# Side-chain edits at the interface between a minibinder and a PIN domain

The starting design was a 73-residue minibinder directed at a PIN domain-containing protein from Cyanophyceae. All structures and binding effects described here were inferred by computation, not observed in experiments.

Target sequence: MADKIFIDTAAWIALLNSRDALHDKARLIMDNLMKQKHPLITTEFVLMEVADAISSPTVRSKTIDFIDNLLSLPILLIIPASQDLWKAGWQFYKQRPDKEWGLTESVL

Starting design: DDFFLFSGEEDDDGIVYVYDMDDNEVASFPADDAVVVEEDVEDLRGRRYNALVYIFPRPGKKPVVLVIADRLN

The predicted pose of the binder on its target:
Amino acid sequence: MADKIFIDTAAWIALLNSRDALHDKARLIMDNLMKQKHPLITTEFVLMEVADAISSPTVRSKTIDFIDNLLSLPILLIIPASQDLWKAGWQFYKQRPDKEWGLTESVL
Amino acid sequence: DDFFLFSGEEDDDGIVYVYDMDDNEVASFPADDAVVVEEDVEDLRGRRYNALVYIFPRPGKKPVVLVIADRLN
């Protein structure tokens, strides 16, 4: 197994949301990684995405507690949202299909 | 979307491989296709890392983000 396991937004969401189709799989995998003290890695931008995706008033406190616990997890390395990362992400945002002619009619 | 929990490595030929939890290769990308951001990071225990953040664009899809971190101390 490679040195550090990267955890993306979909995996965090699966852990948080018990109705997610991958919830049970994510919990089993994470429980094993935690028992092994396996090194984990994610980014602050991924965590921002998680918070944005699960932000309704009825669940907001749960999301806050989850992310605060991640900020204190010794096996998790969190890559900061640096200026260079922000610039890279902004470039990809500007290329999203919803900014091109004829892609969608929804609220944009 | 395609990747759930994964790890990665770059080989000597400049190809970044993505592995699932069972060590199966699930994707590969030329490193030259990525925007690469380098970060020096310290964890809660004072361990320092040089982290390379690879951002691979995908047409019409969210980019793939992969981090490879090497221990400095």
């Amino acid at each position: 197994m490679a040195d550090k396991i990267f955890i993306d937004t979909a995996a965090w969401i699966a852990l948080l949301n018990s109705r997610d189709a991958l919830h049970d799989k994510a919990r089993l995998i994470m429980d094993n990684l935690m028992k092994q003290k396996h090194p984990l890695i994610t980014t602050e931008f991924v965590l921002m995405e998680v918070a944005d995706a699960i932000s309704s008033p009825t669940v907001r406190s749960k999301t806050i507690d989850f992310i605060d616990n991640l900020l204190s997890l010794p096996i998790l390395l969190i890559i900061p949202a640096s200026q260079d990362l922000w610039k890279a992400g902004w470039q990809f945002y500007k290329q999203r299909p919803d900014k091109e002619w004829g892609l969608t009619e929804s609220v944009l | 979307d395609d990747f759930f929990l994964f790890s990665g490595e770059e080989d000597d030929d400049g190809i970044v491989y993505v592995y699932d939890m069972d060590d199966n290769e699930v994707a590969s990308f030329p490193a030259d296709d990525a925007v690469v951001v380098e970060e020096d990071v310290e964890d809660l225990r004072g361990r320092r890392y040089n982290a390379l953040v690879y951002i691979f664009p995908r047409p019409g899809k969210k980019p793939v983000v992969l981090v490879i971190a090497d221990r400095l101390n």

The binder's first strand lay against a target strand, with a backbone hydrogen bond joining F6 of one chain to F6 of the other. Nearby, binder F4, L5 and M21 covered a nonpolar patch that included target I5, I7, A11, A26, I29 and L33. Strands 4 to 6 of the binder covered a second surface, including target L77, I79, L85 and F92. Each mutant was made from, and compared with, the best design so far, called the template.

## 1. I55->F

With I55->F, computed binding went down sharply. Binder I55, in strand 5, had rested against target F92. The phenylalanine also reached target A88 and G89, but the pose shifted and binder V37 left target D84 and L85. The ring was probably too bulky to fit against this helix.

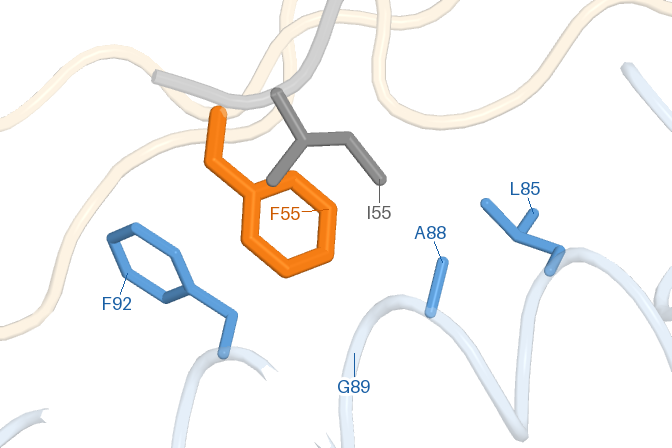
I55->F near target A88, G89 and F92, with the old side chain gray, the new one orange and target residues blue. Dashes in these pictures mark polar contacts in a single prediction; some don't hold up in repeat predictions, and the text doesn't count them.

## 2. L44->R + P57->D

The mutant L44->R + P57->D was predicted to bind worse. Both loop positions kept their contacts, while R44 added a hydrogen bond to the backbone of target L71 and D57 a salt bridge to target R96. Binder F4 gained a backbone bond to target D8 and lost target A14. These contacts did not explain the decline.

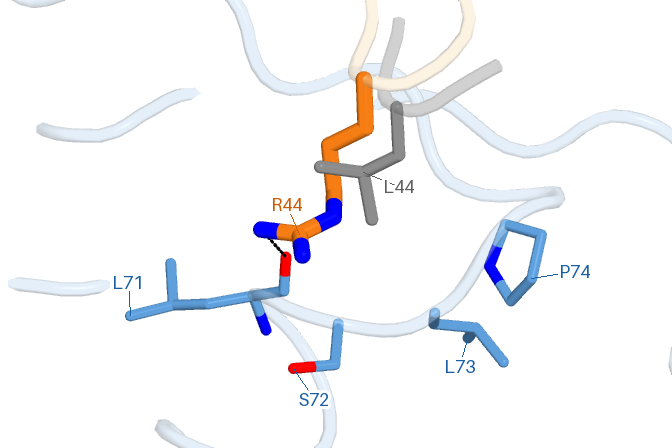
L44->R beside target L71, S72, L73 and P74.

## 3. D23->I + V67->Y

The modelled interface deteriorated greatly under D23->I + V67->Y. In the template, binder D23 bonded to the backbone of target M1, and binder V67 sat among target F6, I41 and I79. The mutant could not be placed reliably. Tyrosine may have crowded that nonpolar site, although neither edit was tested alone.

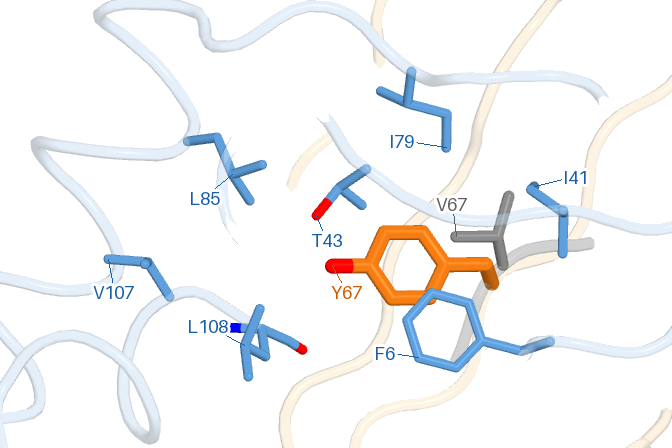
V67->Y with target F6, I41, I79 and their neighbours.

## 4. F6->A + D23->K

F6->A + D23->K lowered computed binding. Alanine preserved the backbone bond between the strands but gave up the ring's contacts with target F6 and D8. Lysine lost the hold on target M1 and found no lasting partner. Either loss could have contributed.

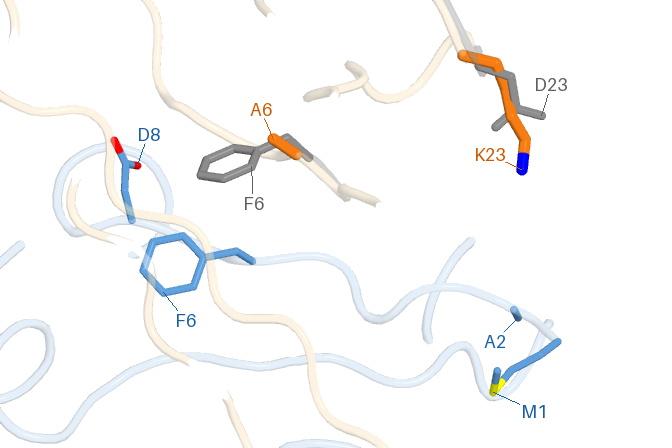
F6->A + D23->K with target M1, A2, F6 and D8.

## 5. D23->I + A69->N

Combining D23->I + A69->N gave a mutant predicted to bind far worse. Isoleucine still touched target M1, without the hydrogen bond. Asparagine lost the alanine's contact with target K4, which also parted from binder Y49. New contacts elsewhere, including binder D70 with target K4, apparently did not compensate.

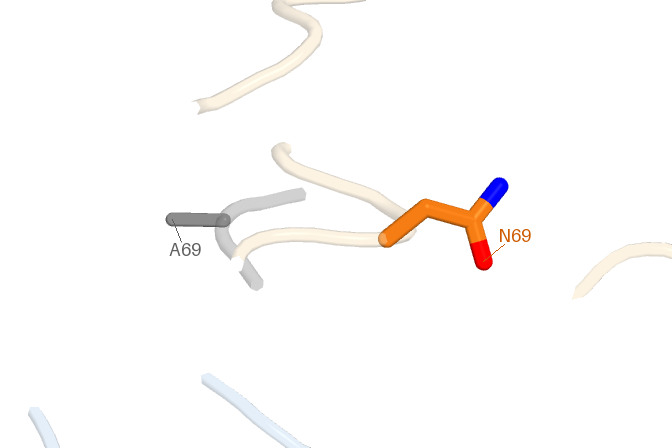
A69->N, with the old binder laid onto the new pose and no target residue near enough to draw.

## 6. V65->T

V65->T left computed binding essentially unchanged. Valine and the similarly shaped threonine both only grazed target F6, so this strand 6 position was probably peripheral enough to accept a hydroxyl. The edit was not kept.

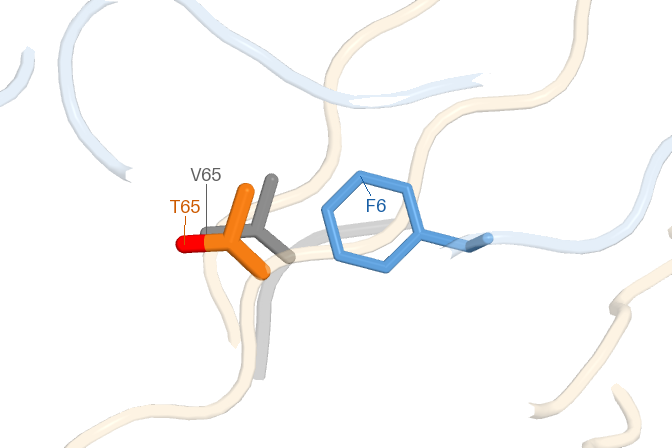
V65->T near target F6.

## 7. V37->S + V41->L

After V37->S + V41->L, the modelled interface deteriorated severely. In strand 4, V37 had met target D84 and L85, and V41 target L77, I79 and P80. No dependable pose emerged for the mutant. Removing two beta-branched residues may have harmed both the strand and its nonpolar fit.

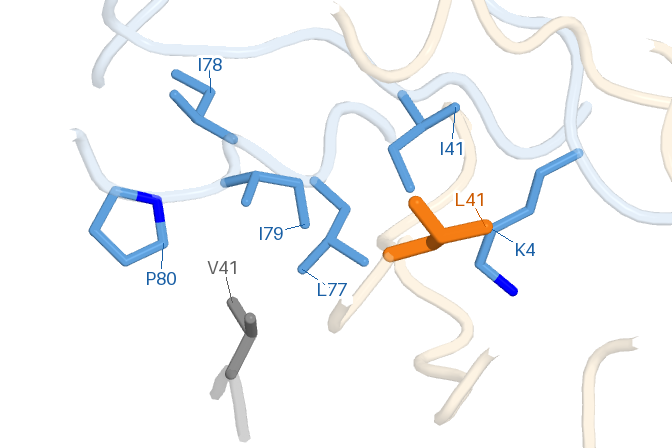
V41->L, laid onto the template's pose, near target L77, I79 and P80.

## 8. D23->G + V67->Y

Computed binding went far down with D23->G + V67->Y. As in mutant 3, the binder's position was too uncertain to assign contacts. The shared tyrosine was the likelier cause, since mutant 5 retained a pose without D23, although glycine could also have loosened the binder's third strand.

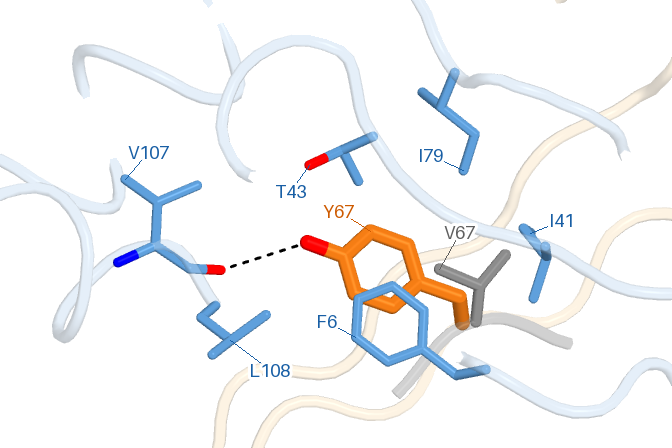
V67->Y among target F6, I41, T43 and I79.

## 9. R47->M + K62->R

R47->M + K62->R was predicted to bind worse. Arginine kept the lysine's salt bridge to target E49 and also reached target W101 and E105. Methionine lost a marginal contact with target P74, which binder R45 now engaged. The contacts offered no clear reason for the result.

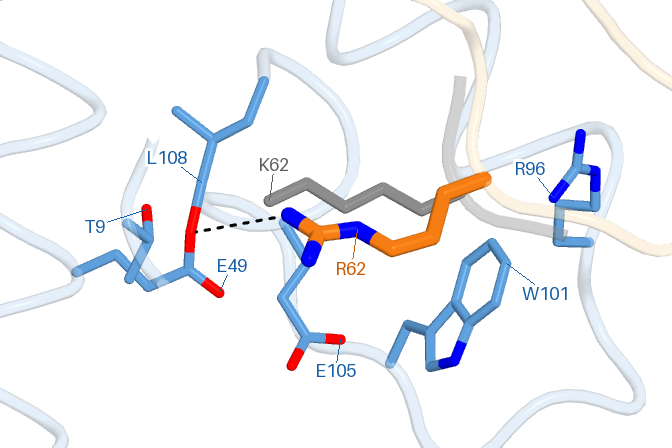
K62->R with target E49, W101 and E105.

## 10. E39->Q

The modelled interface neither improved nor deteriorated appreciably with E39->Q. Glutamine retained the contact with target I79 and the hydrogen bond to target S82. Its amide, a donor as well as an acceptor, added a bond to the backbone of target P80. The starting design remained the template.

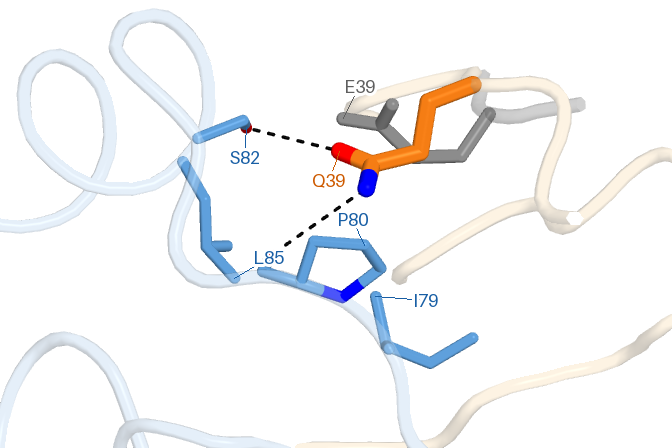
E39->Q beside target I79, P80 and S82.

## 11. D23->L + E39->S

D23->L + E39->S brought a large fall in computed binding. Leucine stayed against target M1 but could not reproduce the aspartate's hydrogen bond. The short serine lost the bond to target S82 and only brushed target I79 and P80. Both edits thus removed polar links that may have steadied the complex.

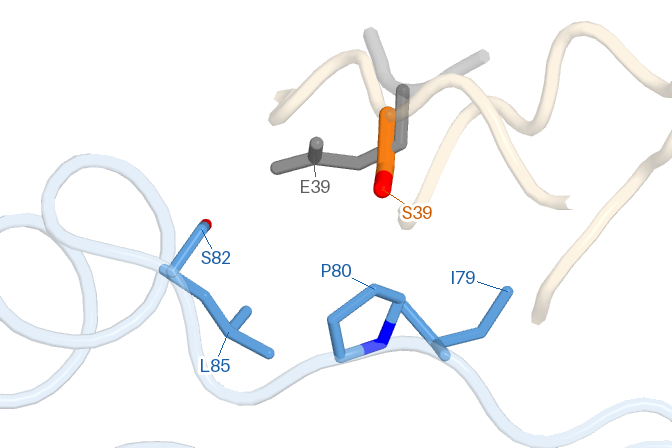
E39->S near target I79, P80 and S82.

## 12. L5->F + P57->D

L5->F + P57->D was predicted to bind better and became the template. Phenylalanine kept the leucine's contacts with target I5, I7, A11 and I29 and extended to A26 and L33. Aspartate remained against target F92 and formed salt bridges with target R96 and K99. Binder F4 also gained a backbone bond to target D8.

Fuller occupation of the nonpolar patch was a plausible explanation, especially as P57->D had also appeared in the poorer mutant 2. Neither edit was isolated, however, so the gain belonged to the pair.

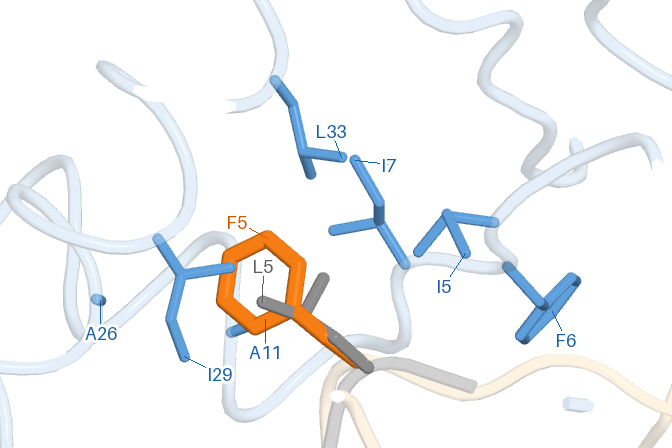
L5->F among target I5, I7, A11, A26, I29 and L33.

## 13. E39->Q

On the new template, E39->Q raised computed binding and was carried forward. Here the glutamate had offered only its hydrogen bond to target S82. Glutamine kept it, bonded to the backbone of target P80 and restored contact with target I79, while binder F6 lost touch with target D8. In mutant 10 the glutamate being replaced already touched I79, which may explain why the same edit was neutral there.

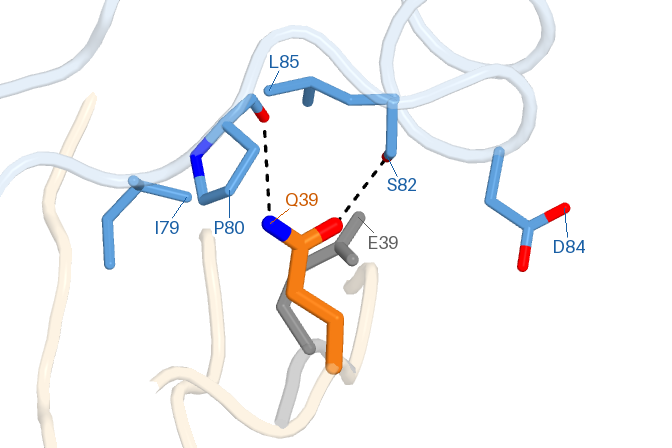
E39->Q with target I79, P80, S82, D84 and L85.

## 14. V35->I + K62->P

With V35->I + K62->P, the modelled interface deteriorated. Isoleucine met target F92 more fully than valine had. Proline, however, lost the lysine's contact with target S106, and binder D57 lost its salt bridge to target K99. A stiffened loop may have outweighed the added packing.

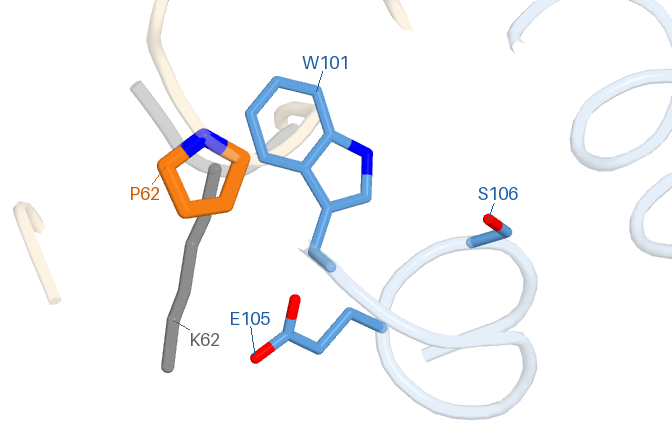
K62->P near target W101, E105 and S106.

## 15. F5->Y + R47->N

The mutant F5->Y + R47->N was predicted to bind much worse. Tyrosine kept the phenylalanine's contacts and added a hydrogen bond to the backbone of target A26, while asparagine lost a faint contact with target P74. Burying a hydroxyl among nonpolar residues may have cost more than the bond returned. Yet both mutants that replaced binder R47 fared poorly, so that edit could not be cleared.

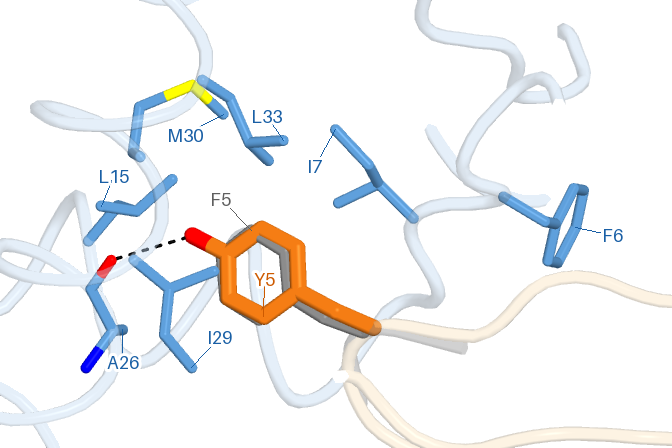
F5->Y among target I7, A26, I29, M30 and L33.

## 16. F4->L + F6->Y

The modelled interface improved with F4->L + F6->Y, and both edits were kept. Leucine gave up target K25, A26 and I29, stayed against A10, A11 and L22, and added hydrogen bonding from its backbone to target D8. Tyrosine preserved the strand pairing and regained contact with target D8. Closer engagement around that aspartate may have been responsible, though the edits were not separated.

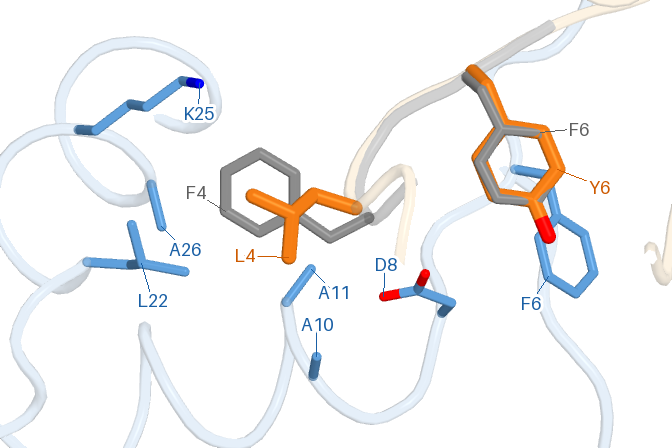
F4->L + F6->Y with target F6, D8, A10, A11 and L22.

## The final design and what the target favors

Mutant 16 was the best design overall. It carried F4->L + L5->F + F6->Y + E39->Q + P57->D, had a confidently modelled interface, and was predicted to bind far better than the start.

Final design: DDFLFYSGEEDDDGIVYVYDMDDNEVASFPADDAVVVEQDVEDLRGRRYNALVYIFDRPGKKPVVLVIADRLN

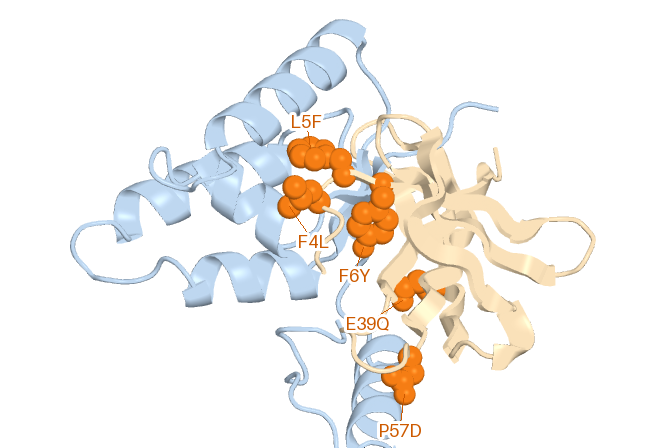
The final complex, with the target pale blue, the binder pale orange and side chains that differ from the start as orange spheres.

The predictions favored a first binder strand paired with the target backbone at F6, preceded by a loop bonded to target D8. At binder position 5 they favored phenylalanine in the nonpolar patch between target strand and helices, flanked by leucine at 4 and an aromatic ring at 6. On the second surface, the best design retained compact nonpolar side chains at binder V37, V41, I55, V67 and A69. Its polar contacts included an amide at binder 39, facing target P80 and S82, and an acid at binder 57, facing target R96 and K99.

The predictions disfavored an aromatic ring at binder 55 and probably at 67. Evidence from paired edits also argued, less firmly, against a hydroxyl on the ring at 5, very short side chains at 6 or 39, and replacing binder D23, R47 or K62. Added contacts alone did not ensure better computed binding, which appeared to depend on matching each site's size and polarity while preserving the contacts around it.